# Stepwise replacements in a nanobody against a bacterial response regulator

The target was a bacterial response regulator.

Target sequence: MTEKVKILLVEDEAITAMMLESELQDMGYQVYNPIATGEAAVKAGKKYRFDVVLMDIRLAGKMNGIEAAKKILSYYQVPIIFMTGYSEHHIKVQAQALGAAAYLVKPIDSTEIKLIIDGLFGEK

Starting nanobody, numbered sequentially rather than by an antibody scheme: QVQLQESGGGLVQAGGSLRLSCAASGITPDVPATAWYRQTPGKQRERIAIIDADGSTRYVDSVKGRFTISRDDAKNTMYLQMNSLIPEDTAVYYCNLRLLRDGWWSKFWGRGTQVTVSS

Predicted complex (target, then binder):
């Protein structure tokens, strides 16, 4: 049996979510149904086990991705890769303070995500 | 309640054309991202065309230039115009919607419509 890396994708733009989901699935990952709000991401993080979280910083709803990540990490340790439409120093510092696995600027290249995930789970 | 109904499939000669329709109900006021998939027996569903809320489209290479996805928002209906059909296009065609529900990108599928292209 092959155990796939389990990914939670948190993205509030439907096309971006559909494209990333499809591309990551094609690479062999188990991608959970994408989530658009920080509130739903926190609920999912309490209920389900996943190996990595892809987290957009700007989300639908009241809670942003930094806030959602803080809550998820208060429950258990999981690598978080942040995604943003633009890079701002204060947001990057906040992501770094949370111990983010990476901080990526859109448009997202799924091959870059694969490289980061490969580094996290060490194929060798 | 979201319901999807595909229509327009059938038997067509190679080189011919078909137009598939996907009528959606229960989606107002949401503006969905929508896609056409196809599946041949024993294979996974393949996403072949996408149209998003702003009208942007994407296609897989095997259908580019031959298929056109479009949408009529007044009728909540998505279309797939298929031209220059070849036997390899024979498949069950499904429409798919993604709607934001309770913070999740919920997936909705139609029942599918058979397209058969004879040589």
């Amino acid at each position: 049996m092959t155990e796939k890396v389990k990914i939670l994708l948190v993205e509030d733009e439907a096309i971006t979510a559909m494209m990333l989901e499809s591309e990551l699935q094609d690479m062999g990952y188990q991608v959970y149904n994408p989530i658009a709000t920080g509130e739903a991401a926190v609920k999912a993080g309490k209920k389900y086990r996943f190996d990595v979280v892809l987290m957009d910083i700007r989300l639908a709803g009241k809670m942003n991705g930094i806030e959602a990540a803080k809550k998820i990490l208060s429950y258990y340790q999981v690598p978080i890769i942040f995604m943003t439409g633009y890079s701002e120093h204060h947001i990057k510092v906040q992501a770094q303070a949370l111990g983010a696995a990476a901080y990526l600027v859109k448009p997202i290249d799924s091959t870059e995500i694969k490289l980061i995930i490969d580094g996290l789970f060490g194929e060798k | 309640q979201v319901q999807l109904q595909e229509s327009g499939g059938g038997l067509v000669q190679a080189g011919g054309s078909l137009r598939l329709s996907c009528a959606a109900s229960g989606i107002t006021p949401d503006v969905p991202a929508t896609a056409w998939y196809r599946q041949t027996p024993g294979k996974q569903r393949e996403r072949i065309a996408i149209i998003d809320a702003d009208g942007s489209t994407r296609y897989v290479d095997s259908v580019k230039g031959r298929f056109t996805i479009s949408r009529d928002d007044a009728k909540n209906t998505m279309y797939l115009q298929m031209n220059s059909l070849i036997p390899e296009d024979t498949a069950v065609y499904y429409c798919n919607l993604r709607l934001l529900r309770d913070g999740w990108w919920s997936k909705f599928w139609g029942r599918g419509t058979q397209v058969t292209v004879s040589s």

All structures and binding outcomes described here were computational predictions, not measurements.

## Step 1: p.Arg58Val

The p.Arg58Val variant was expected to bind far more tightly than the starting nanobody. In CDR2, Arg58 had rested against the target's helical Met19. Valine kept that contact and added target Ile15, while binder Ile50 gained contact with target Met18. A compact nonpolar side chain probably suited this hydrophobic patch better than a long, charged one. The variant became the template, the design on which further replacements were made.

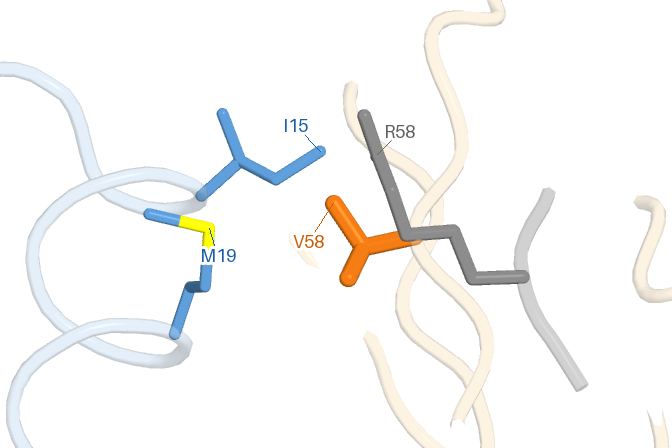
The p.Arg58Val site, with the old side chain in gray, the new one in orange, and target Ile15 and Met19 in blue. Dashes in these pictures mark polar contacts in a single prediction; only those that persist from model to model count as bonds in the text.

## Step 2: p.Arg98Phe

With p.Arg98Phe in CDR3, predicted binding was far worse. Arginine had lain against target Met18 and formed a salt bridge with target Glu21. Phenylalanine covered the target's Ala14, Ala17 and Met18 but could not pair with the acid. In this template, the added nonpolar contact apparently failed to compensate, and the replacement was discarded.

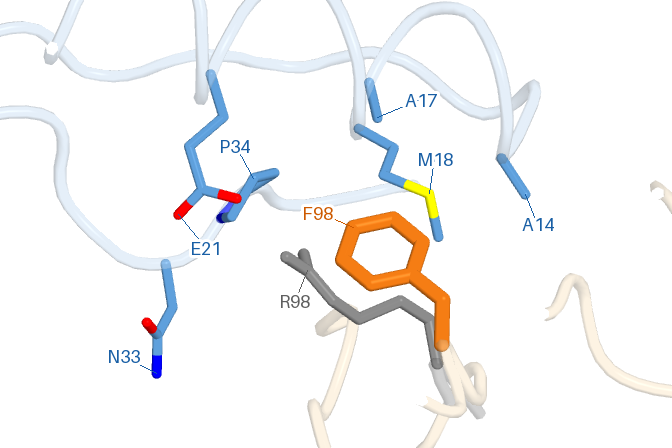
The p.Arg98Phe site with target Ala14, Ala17, Met18 and Glu21.

## Step 3: p.Ala35Gln/p.Thr57Ala/p.Lys107Leu

For p.Ala35Gln/p.Thr57Ala/p.Lys107Leu, the computed result was a sharp deterioration in binding. Ala35 in CDR1 and Thr57 in CDR2 had only grazed the target's Met18 and Ile15, respectively, whereas Lys107 in CDR3 had formed a salt bridge with target Glu21. The variant could not be placed reliably on the target. Losing a polar partner for Glu21 was one possible cause, but the three effects were inseparable. The template stood.

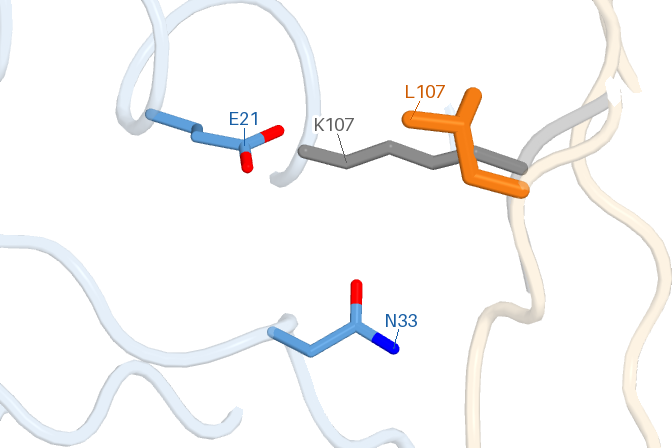
The p.Lys107Leu site with target Glu21 and Asn33.

## Step 4: p.Trp104Glu

The affinity of the p.Trp104Glu variant was estimated to be lower than that of the template. Trp104 in CDR3 had spread across the target's Asn33, Ile35 and Ala44. Glutamate still touched Ile35 and formed a hydrogen bond to Asn33, but no longer reached Ala44. The new bond seemingly did not repay the loss of the broad ring, and the template was unchanged.

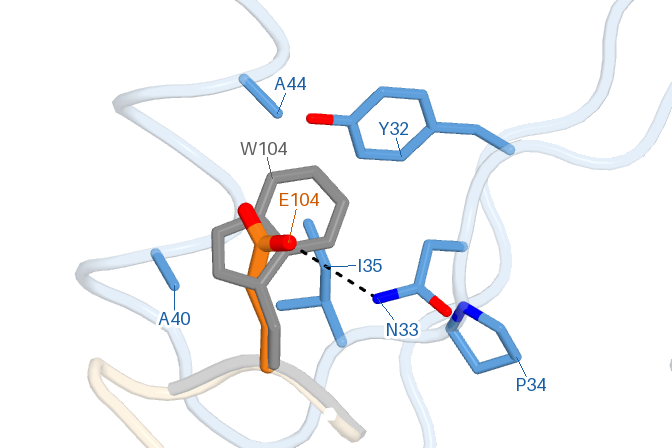
The p.Trp104Glu site with target Asn33, Ile35 and Ala44.

## Step 5: p.Val31Ile/p.Ser56Asn/p.Trp104Glu/p.Ser106Ile

Against the template, p.Val31Ile/p.Ser56Asn/p.Trp104Glu/p.Ser106Ile was modelled as the stronger binder. Position 31 in CDR1 still had no lasting target contact, and position 56 in CDR2 still only brushed target Ile15. Glu104 behaved as in step 4, while Ile106 in CDR3 made a faint new contact with target Asn33.

Because p.Trp104Glu alone had been unfavorable, the other replacements together appeared to outweigh or remove its cost, although their sparse contacts did not show how. All four entered the template.

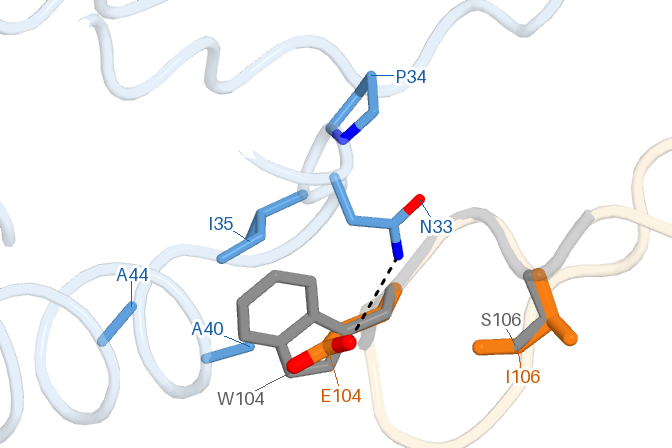
The p.Trp104Glu/p.Ser106Ile sites with target Asn33, Pro34 and Ile35.

## Step 6: p.Thr34Asn/p.Ile50His/p.Gly103Ala/p.Ile106Arg

The p.Thr34Asn/p.Ile50His/p.Gly103Ala/p.Ile106Arg variant was expected to bind far less tightly than the template. Binder Thr34 and Ile106 had been peripheral, but Ile50 in CDR2 had nestled among the target's Ile15, Met18 and Met19. Gly103 in CDR3 had shared a backbone hydrogen bond with target Ala36. No dependable complex emerged, so polarity in the hydrophobic patch and the loss of glycine's flexibility remained conjectures. None of the replacements was kept.

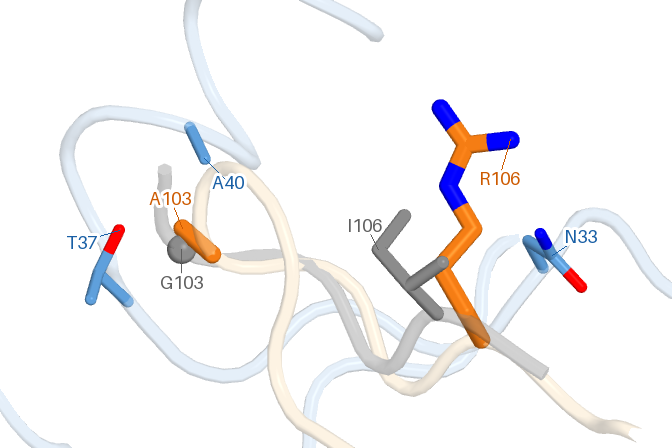
The p.Gly103Ala/p.Ile106Arg sites with target Asn33, Thr37 and Ala40.

## Step 7: p.Asp52Tyr/p.Gly103Asn/p.Trp105Asp

With p.Asp52Tyr/p.Gly103Asn/p.Trp105Asp in place, predicted binding was much worse. Asp52 in CDR2 had touched target Ile15, and Gly103 had bonded to target Ala36. Trp105 in CDR3 had lain against the target's Asp12, Ala14, Pro34 and Ala36, with hydrogen bonds to Glu11, Asn33 and Pro34. A small, charged aspartate was unlikely to fill that space, but with three changes and an uncertain binding geometry, it could not be blamed alone. The template was retained.

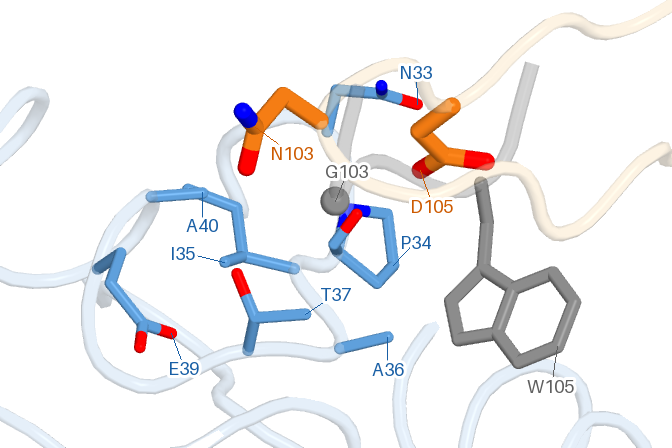
The p.Gly103Asn/p.Trp105Asp sites, with the variant overlaid on the earlier design's pose, near target Asn33, Pro34, Ala36 and Thr37.

## Step 8: p.Ala35Lys/p.Asp52Asn/p.Asn96Leu/p.Leu100Thr

The prediction for p.Ala35Lys/p.Asp52Asn/p.Asn96Leu/p.Leu100Thr was a large loss of binding. Binder Ala35 and Asn96 had skimmed target Met18, Asp52 had met target Ile15, and Leu100 in CDR3 had leaned on target Ala36. The variant's position on the target was unresolved. A charge beside Met18 or reduced nonpolar cover over Ala36 might have contributed. The set was dropped.

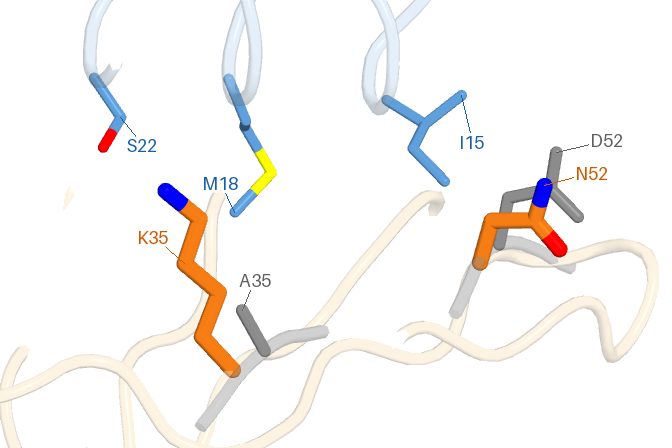
The p.Ala35Lys/p.Asp52Asn sites with target Ile15, Met18 and Ser22.

## Step 9: p.Pro29Ile

The estimated affinity of the p.Pro29Ile variant was close to that of the template. Neither residue at this CDR1 position touched the target consistently, which probably explained the tolerance. The template kept its proline.

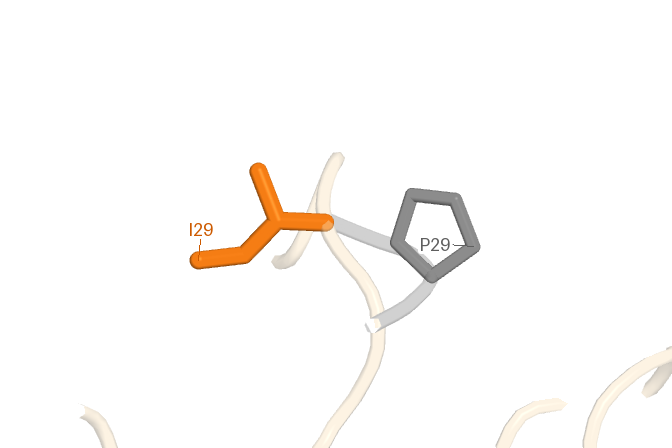
The p.Pro29Ile site, with the old binder overlaid on the new pose and no target residue near enough to draw.

## Step 10: p.Thr34His/p.Ile50Pro/p.Leu100Asn/p.Gly103Asn

Compared with the template, p.Thr34His/p.Ile50Pro/p.Leu100Asn/p.Gly103Asn was modelled as a far weaker binder. Besides the marginal Thr34, it altered the binder's nonpolar contacts at Ile50 and Leu100 and its backbone link at Gly103. No trustworthy arrangement of the complex was obtained. Proline, which lacks a backbone hydrogen bond donor, might have distorted CDR2, but no single cause was established. The template stayed as it was.

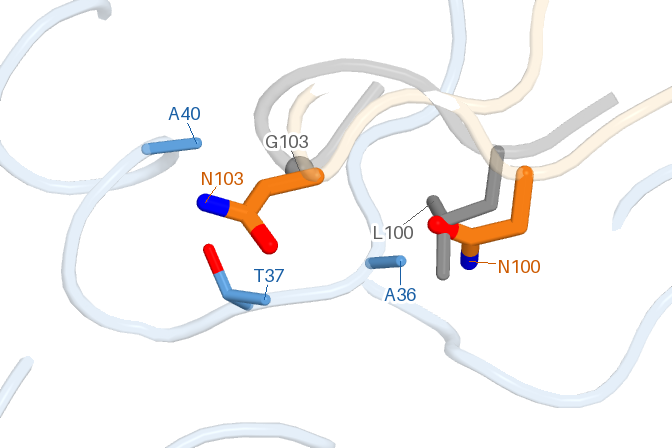
The p.Leu100Asn/p.Gly103Asn sites with target Ala36, Thr37 and Ala40.

## Step 11: p.Pro32Ala/p.Ala53Ser/p.Lys107Asp

The p.Pro32Ala/p.Ala53Ser/p.Lys107Asp variant was expected to bind much less tightly than the template. Binder position 32 still grazed target Ala14, and position 53 remained without a stable contact. At 107, the salt bridge to target Glu21 gave way to two neighboring negative charges. Binder Ile50 also lost the target's Met18 and Met19, although framework Arg47 picked up Met18. Repulsion was a plausible cause, though not tested alone, and the variant was rejected.

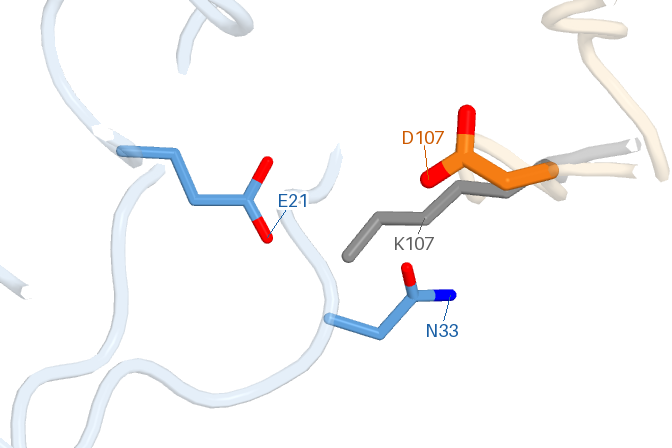
The p.Lys107Asp site with target Glu21 and Asn33.

## Step 12: p.Ile50Val

With p.Ile50Val, the nanobody was predicted to bind far worse. Valine, one carbon smaller, held the target's Ile15 and Met18 but not Met19. Binder Val58 also lost target Ile15, while binder Ala35 and Arg47 gained contact with Met18. The patch seemed to need the full reach of isoleucine, making even this conservative replacement costly. Ile50 was retained.

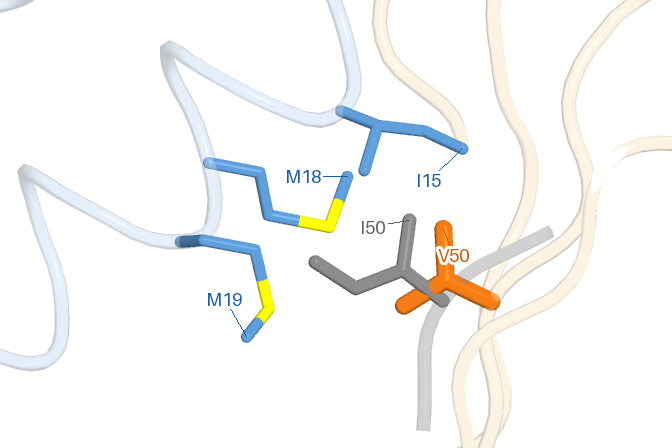
The p.Ile50Val site with target Ile15, Met18 and Met19.

## Step 13: p.Arg98Asn

For p.Arg98Asn, computed binding deteriorated. Asparagine preserved the contact with target Met18 but gave up the salt bridge to target Glu21. Since it gained nothing in exchange, the missing charge pair was the likely cost. The template kept Arg98.

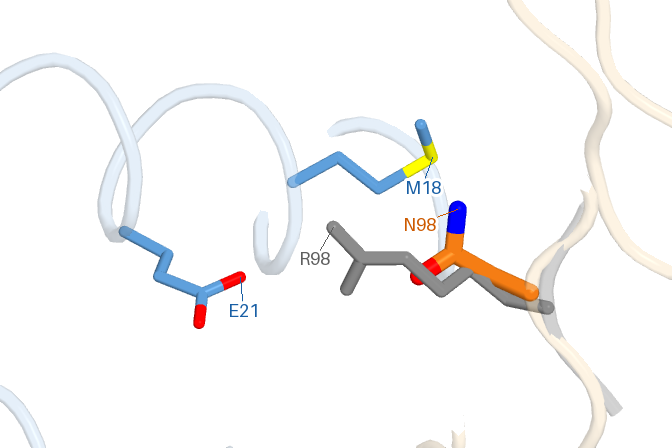
The p.Arg98Asn site with target Met18 and Glu21.

## Step 14: p.Gly103His

The affinity of the p.Gly103His variant was estimated to be far below that of the template. Histidine kept the backbone hydrogen bond with target Ala36, added one to target Thr37, and rested against Thr37 and Ala40. Binder Ala35 also gained target Met18. These extra contacts did not explain the decline. The loop may have needed a conformation that glycine adopts most easily, consistent with the poor results of every combination that replaced it. Gly103 stayed.

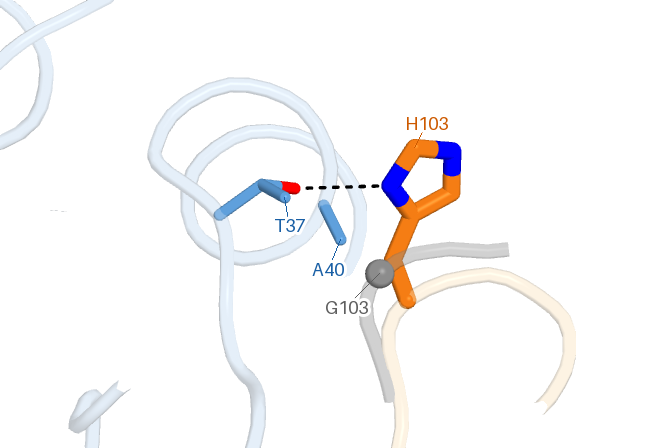
The p.Gly103His site with target Thr37 and Ala40.

## Step 15: p.Pro32Leu

Relative to the template, p.Pro32Leu gave far weaker modelled binding. Both residues only brushed target Ala14. Elsewhere, binder Ile50 lost target Met19 and binder Glu104 lost its hydrogen bond to target Asn33, while Trp105 gained target Ala17. Proline's rigid ring may have shaped CDR1 and so supported the interface indirectly. Leucine was not adopted.

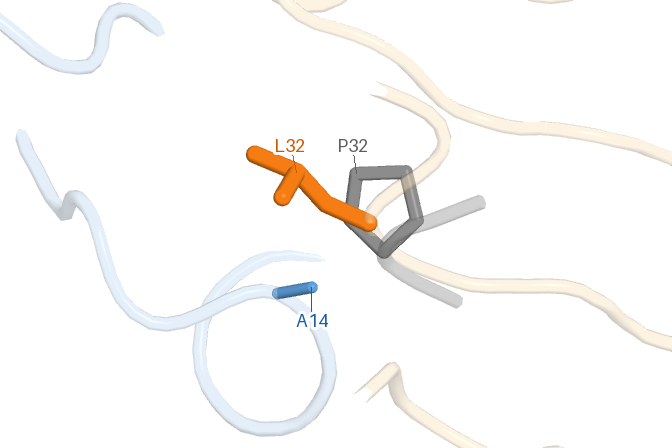
The p.Pro32Leu site with target Ala14.

## Step 16: p.Pro32Arg/p.Asp52Ser/p.Leu100Met/p.Ile106Leu

With p.Pro32Arg/p.Asp52Ser/p.Leu100Met/p.Ile106Leu in place, predicted binding was worse. Binder Arg32 still grazed target Ala14, and Ser52 still met target Ile15. Met100 kept target Ala36 and added Ala60, while Trp105 gained the target's Glu13 and Ala17. However, Leu106 no longer touched target Asn33, and Glu104 lost its hydrogen bond to that residue. Removing Pro32 might again have mattered, but its share was unknown. The template was unchanged.

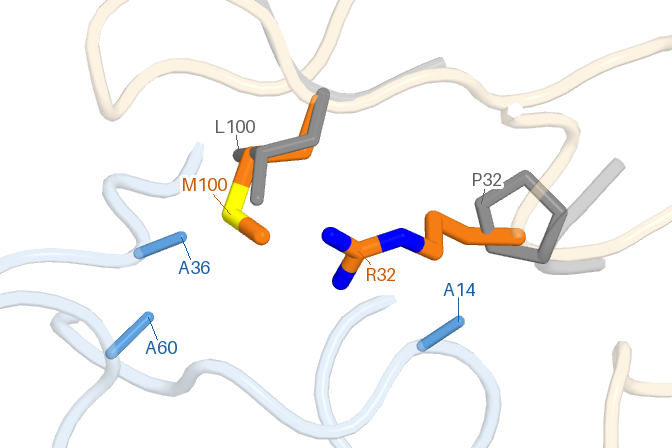
The p.Pro32Arg/p.Leu100Met sites with target Ala14, Ala36 and Ala60.

## Step 17: p.Arg98Phe/p.Arg101Ile/p.Lys107His

The computed result for p.Arg98Phe/p.Arg101Ile/p.Lys107His, all in CDR3, was improved binding. Both salt bridges to target Glu21 disappeared, but His107 lay against that glutamate and formed a hydrogen bond with it. Phe98 covered the target's Ala14, Ala17 and Met18, and position 101 had no persistent contact before or after. Binder Ala35 gained target Met18, while Trp105 gained target Ala17 and lost its backbone hydrogen bond to target Asn33.

Phe98 had been very unfavorable alone in step 2, on an earlier template, so its effect appeared to depend on its surroundings. Histidine may have served Glu21 better than lysine beside the aromatic ring, but no replacement could be credited individually. All three were carried forward.

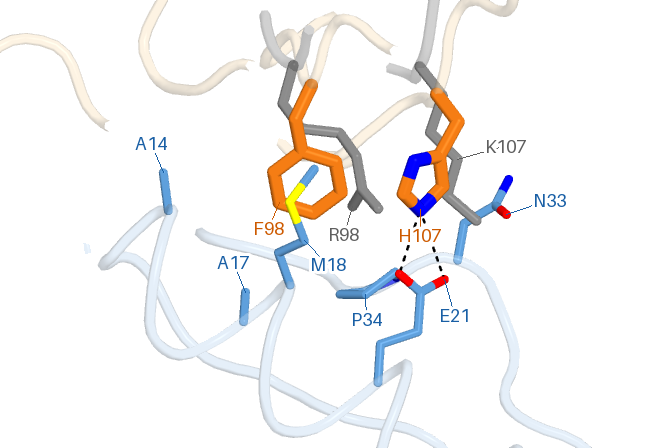
The p.Arg98Phe/p.Lys107His sites with target Ala14, Ala17, Met18 and Glu21.

## The resulting design and the target's preferences

Step 17 gave the best design, predicted to bind far better than the starting nanobody and with a confidently modelled interface. It combined the replacements from steps 1, 5 and 17.

Final sequence: QVQLQESGGGLVQAGGSLRLSCAASGITPDIPATAWYRQTPGKQRERIAIIDADGNTVYVDSVKGRFTISRDDAKNTMYLQMNSLIPEDTAVYYCNLFLLIDGEWIHFWGRGTQVTVSS

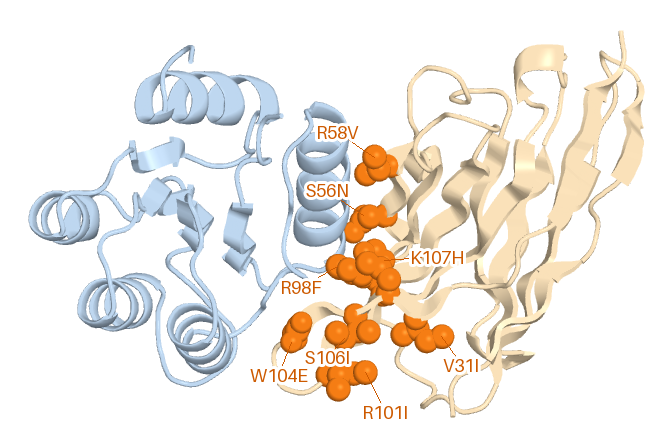
The final complex, with the target in pale blue, the binder in pale orange, and side chains that differ from the start as orange spheres.

The predictions favored nonpolar cover over the target's helical Ile15, Met18 and Met19. Binder Ile50 and Val58 supplied it, flanked by a small Ala35 and by Arg47, which also formed a hydrogen bond to target Ser22. Target Glu21 appeared to need a polar partner: either Arg98 with Lys107 or, in the best design, His107, with Phe98 covering the adjacent helix surface.

Along the target loop containing Pro34 and Ala36, the favored designs used backbone hydrogen bonds from binder Gly103 and Trp105, together with that tryptophan's large ring and a nonpolar Leu100. Binder Pro32 was also preferred despite its slight contact.

The predictions argued against shortening Ile50, replacing Gly103 or Pro32, or removing Arg98 without compensating changes. Less directly, because the evidence came from combinations, they disfavored an acid at binder position 105 or 107 and a long polar side chain at 35.